Nanobody recognition of a bacterial ParB/Sulfiredoxin domain

A tryptophan, followed along its helix by a valine and a leucine, marks the site on this bacterial ParB/Sulfiredoxin domain-containing protein. Charged side chains and a neighbouring loop border these greasy residues. Everything said here about structure and binding was predicted by computation, and none of it was measured.

Target sequence: MLMSNPELPRLYTPGVVVRRSRLGVVNPETPISVYKDAAGNHALADGNHRSYKAWVLGIAGPERVVIGTIQKDVSQDPDFRPISDLRVIED

Starting nanobody: QVQLQESGGGLVQAGGSLRLSCAASGSVSSILAMGWYRQAPGKQREFVAISFDDYIIYAGSVKGRFTISRDNAKNTVYLQMNSLEPEDTAVYYCNVNTLRGRYWGQGTQVTVSA

Nanobody residues are numbered sequentially, without an antibody numbering scheme. Every change was made in the nanobody, on the best sequence so far, called the parent sequence.

Design 1. L32N+F52L changed two hydrophobic residues. L32 in CDR1 had rested on target R20, Y52 and V56, and F52 in CDR2 on target L23, K53, V56 and L57. Predicted binding was far worse than that of the parent sequence. No reliable complex emerged. A polar asparagine may have suited the greasy surface poorly, but the two changes were not separated.

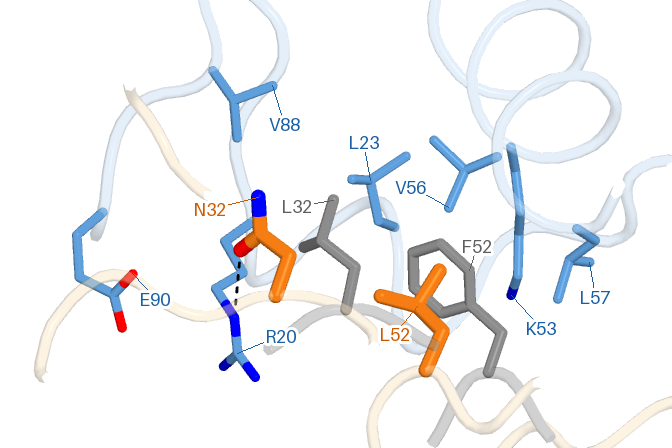
L32N+F52L near target R20, L23, K53, V56 and L57, with old side chains gray, new ones orange and target residues blue. These views use one predicted model apiece and draw its polar contacts as dashes; the discussion ignores those that don't recur across predictions.

Design 2. S30K+F52R replaced a CDR1 serine that had no steady contact, along with the same phenylalanine. In the model, the nanobody appeared to underperform the parent sequence badly. It found no dependable placement, plausibly because arginine brought positive charge to hydrophobic residues and to target K53.

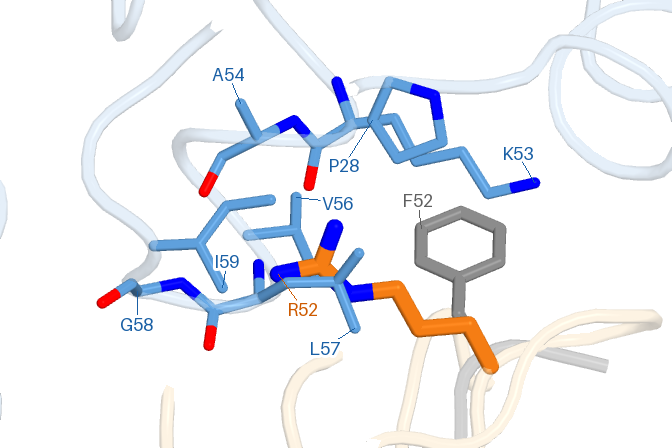
F52R, laid onto the earlier pose, near target K53, V56 and L57.

Design 3. Y55K+I57V altered CDR2, where Y55 had lain against target P28, K53 and L57 and hydrogen-bonded to E29, while I57 had touched target I59. It seemed that the pair left predicted affinity much lower. The binding position became uncertain. Lysine probably could not replace a ring that provided both broad packing and a hydroxyl group.

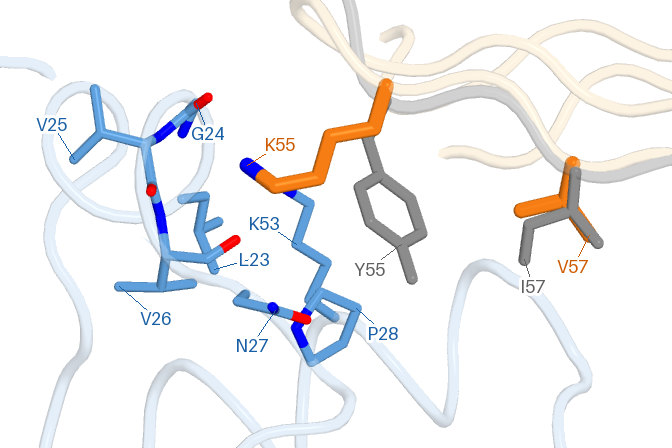
Y55K+I57V, laid onto the earlier pose, near target N27, P28 and K53.

Design 4. I57K+L99A changed the isoleucine against target I59 and a CDR3 leucine against target V88. Computationally, this nanobody bound more favorably than the parent sequence, and it became the new parent. K57 kept the I59 contact and formed a salt bridge with target E29, while A99 only grazed target Y52, W55 and V88. Lysine can pack with its stem and pair with its charged tip, which may have helped, although the alanine could also have contributed.

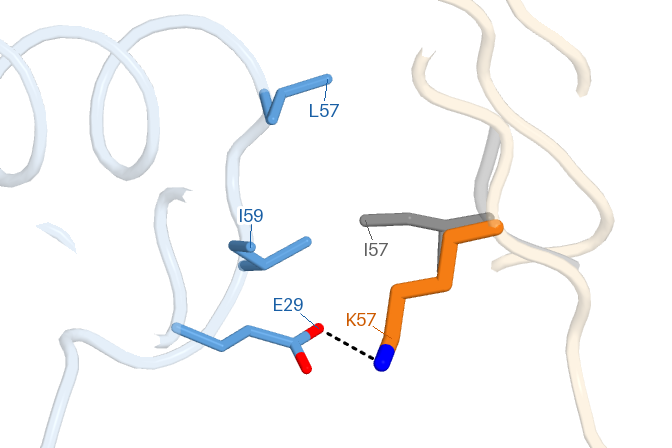
I57K beside target E29, L57 and I59.

Design 5. L32W+N97L replaced the leucine on target R20 and V56 and a CDR3 asparagine that hydrogen-bonded to the V56 backbone. Modelled binding was worse than that of the parent sequence. W32 lay on R20 and V88, and L97 touched V56 but could not make the hydrogen bond. Nanobody F52 also lost V56, and nanobody R102 lost a bond to the target W55 backbone. The added bulk may have disturbed the fit around this helix.

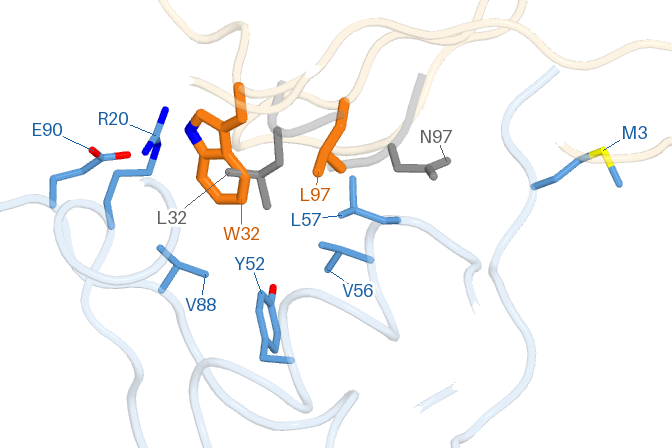
L32W+N97L near target R20, Y52, V56 and V88.

Design 6. F52L+D53G changed the phenylalanine in the hydrophobic patch and the adjacent aspartate, which had formed a salt bridge with target R20 and touched G24. With both in place, the nanobody was predicted to outbind the parent sequence, and it was carried forward. L52 lay on target L23, K53, V56 and L57 and added a backbone hydrogen bond to K53, while G53 only brushed G24. The backbones of nanobody S29 and I31 now bonded to R20, and that of D54 to the G24 backbone. Smaller side chains perhaps let the loops settle closer, outweighing the loss of the R20 salt bridge, the K57 contacts with E29 and I59, and the R102 bond. The result also cast suspicion on L32N in design 1.

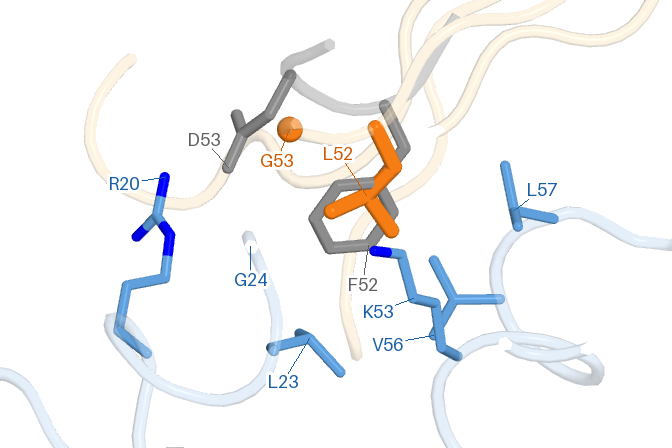
F52L+D53G near target R20, L23, G24, K53, V56 and L57.

Design 7. S29T+G53S enlarged the CDR1 serine whose backbone bonded to target R20 and the glycine beside target G24. The pair seemed to leave computed affinity lower. T29 kept its bond and S53 still only skimmed G24, but nanobody D54 lost its backbone bond there and Y55 stopped packing on target E29. Gains elsewhere, including a restored salt bridge between K57 and E29, did not compensate. The loop may have needed glycine to approach G24 closely.

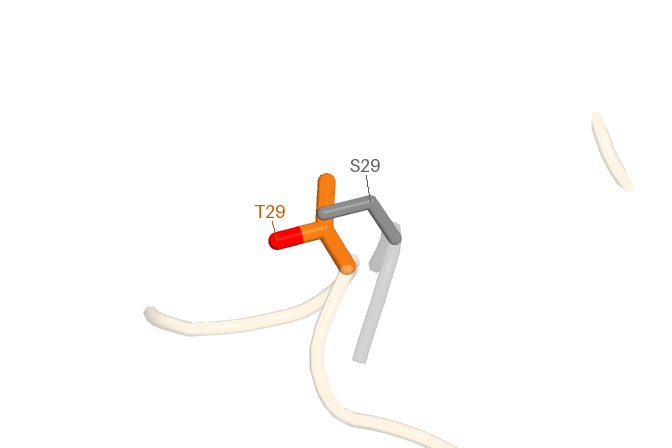
S29T, with no target residue near enough to be drawn.

Design 8. S51G removed a CDR2 side chain from a residue in marginal contact with target L57. Computationally, the nanobody bound more favorably than the parent sequence and succeeded it. G51 touched L57 just as lightly, so contacts did not explain the gain. Glycine may have eased the backbone shape needed by the neighbouring residues.

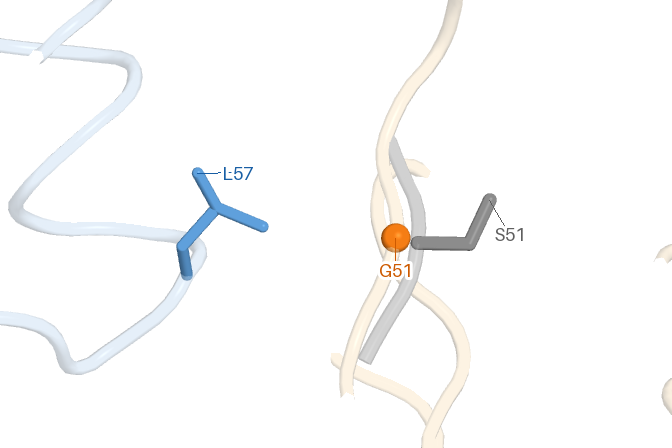
S51G beside target L57.

Design 9. S29T+L32I changed the serine bonded to target R20 and the leucine that now lay across target R20, L23 and V56. Predicted binding was far worse than that of the parent sequence. T29 retained the backbone bond, but I32 held only V56. Isoleucine branches closer to the backbone than leucine and may have been unable to span the patch.

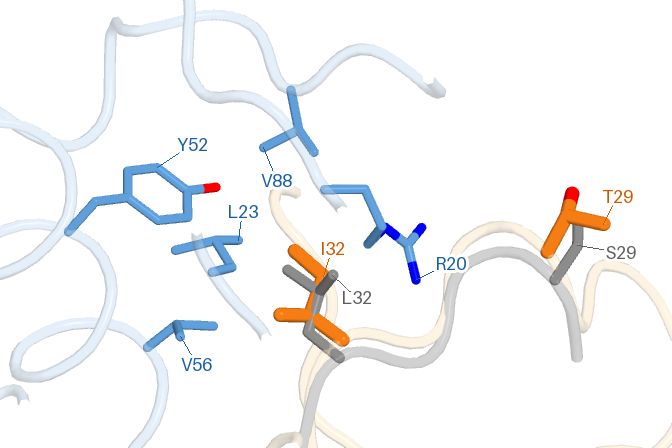
S29T+L32I near target R20, L23 and V56.

Design 10. D54G+K57Q replaced the aspartate whose backbone bonded to target G24 and the lysine, which again rested on target I59. The modelled nanobody appeared to underperform the parent sequence. G54 barely reached G24, while Q57 lay against target M1 and I59. Extra flexibility may have cost the backbone bond, and the lost charge near target E29 may also have mattered.

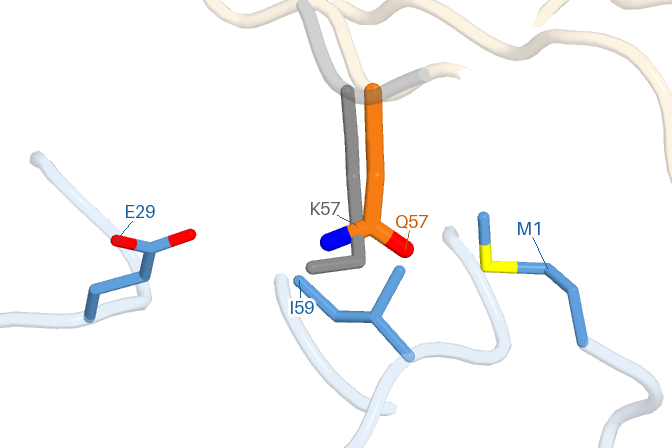
K57Q near target M1, E29 and I59.

Design 11. G51F+T98V changed the glycine that grazed target L57 and a CDR3 threonine that grazed target V56. It seemed that this left predicted affinity much lower. F51 gained no real contact and V98 had no steady one, although nanobody L52 picked up V56. The contacts explained little, but a large ring at position 51 may have strained the loop.

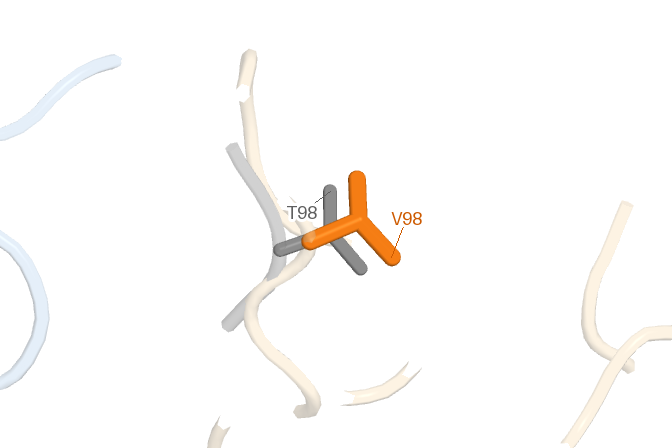
T98V, with no target residue close enough to be shown.

Design 12. K57P alone replaced the lysine lying on target I59. Computationally, the nanobody bound far less favorably than the parent sequence. P57 made no steady contact. Proline lacks both the reach and the backbone NH of lysine, so it may have distorted the chain as well as giving up I59.

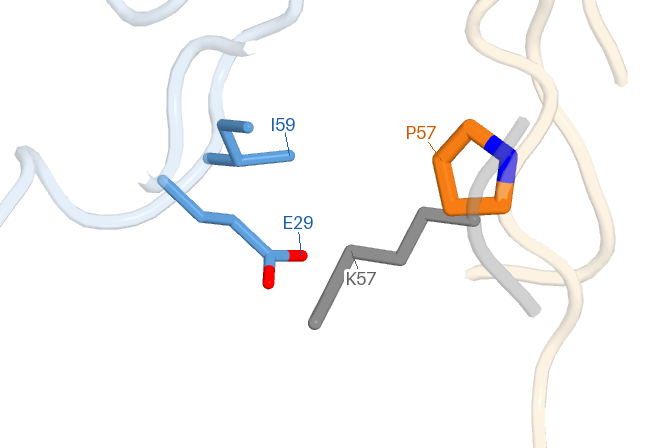
K57P near target E29 and I59.

Design 13. I50P+Y55S changed the CDR2 isoleucine on target L57 and the tyrosine that covered target P28, E29, L57 and I59 and hydrogen-bonded to E29. Computed binding was far worse than that of the parent sequence. No credible complex formed. As in design 3, removing the ring probably cost much packing, though the proline could have been damaging by itself.

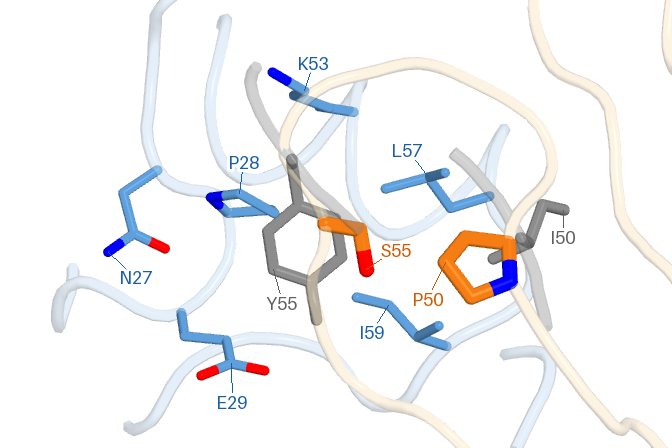
I50P+Y55S, laid onto the earlier pose, near target P28, E29, L57 and I59.

Design 14. L32I+R100Y changed the leucine on target R20, L23 and V56 and a CDR3 arginine without a steady partner. In the prediction, the nanobody fell far short of the parent sequence. Y100 found no partner either, and I32 touched target Y52 and V56 but not R20 or L23. The same losses had occurred in design 9, suggesting that shape mattered at position 32 as well as hydrophobicity.

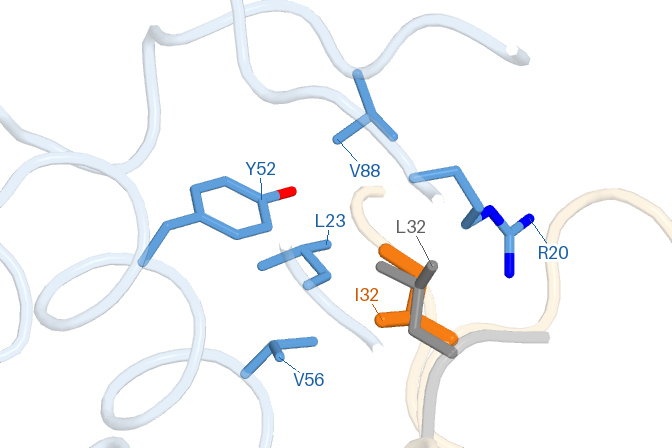
L32I near target R20, L23, Y52 and V56.

Design 15. G53F+R102Y placed rings at the glycine beside target G24 and at a CDR3 arginine that brushed target L2. The changes seemed to leave modelled affinity much lower. The nanobody had no trustworthy placement. Phenylalanine may have crowded the approach to G24, though its effect was not isolated.

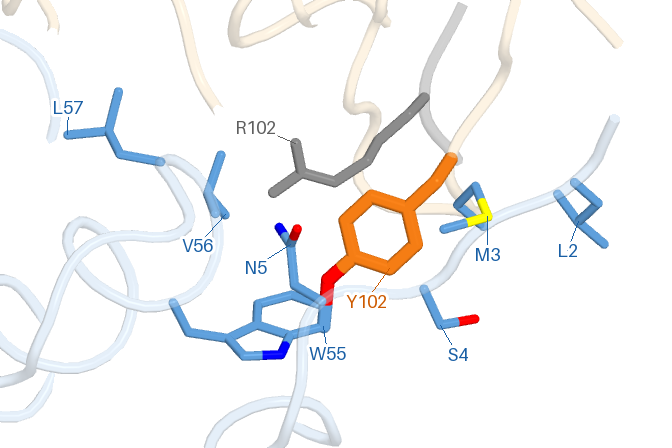
R102Y near target L2, M3 and W55.

Design 16. A33L+G51L enlarged a CDR1 alanine lightly touching target V56 and L57, and the glycine lightly touching L57. Computationally, the nanobody bound far less favorably than the parent sequence. No convincing complex was found, perhaps because these positions had little room for leucine.

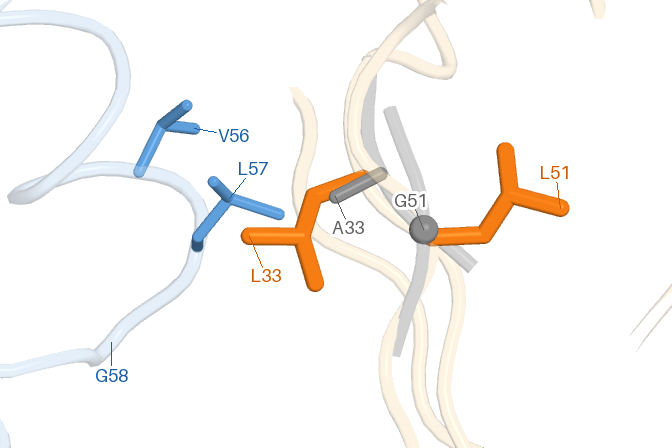
A33L+G51L, laid onto the earlier pose, near target V56, L57 and G58.

Design 8 was the best overall, carrying S51G+F52L+D53G+I57K+L99A. It was predicted to bind far better than the starting nanobody, and its interface was modelled with confidence.

Final nanobody: QVQLQESGGGLVQAGGSLRLSCAASGSVSSILAMGWYRQAPGKQREFVAIGLGDYIKYAGSVKGRFTISRDNAKNTVYLQMNSLEPEDTAVYYCNVNTARGRYWGQGTQVTVSA

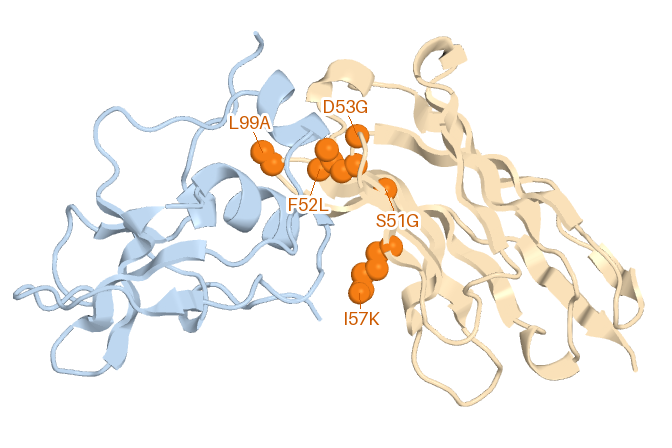
The final complex, with the target pale blue, the nanobody pale orange and side chains that differ from the start as orange spheres.

The predictions favored moderately sized hydrophobic side chains over target L23, V56 and L57, supplied by nanobody L32, I50 and L52. They favored tyrosine at position 55 to cover target P28 and bond to E29, a long side chain such as lysine at 57 against target I59, and asparagine at 97 to bond to the target V56 backbone. Glycines at 51 and 53 were preferred, in a design that held target R20, G24 and K53 through backbone hydrogen bonds and did without the original salt bridge. The predictions disfavored proline at 57 and, with less certainty because the changes came in pairs, bulk at 33, 51 or 53, charge at 52, and replacement of L32 or Y55.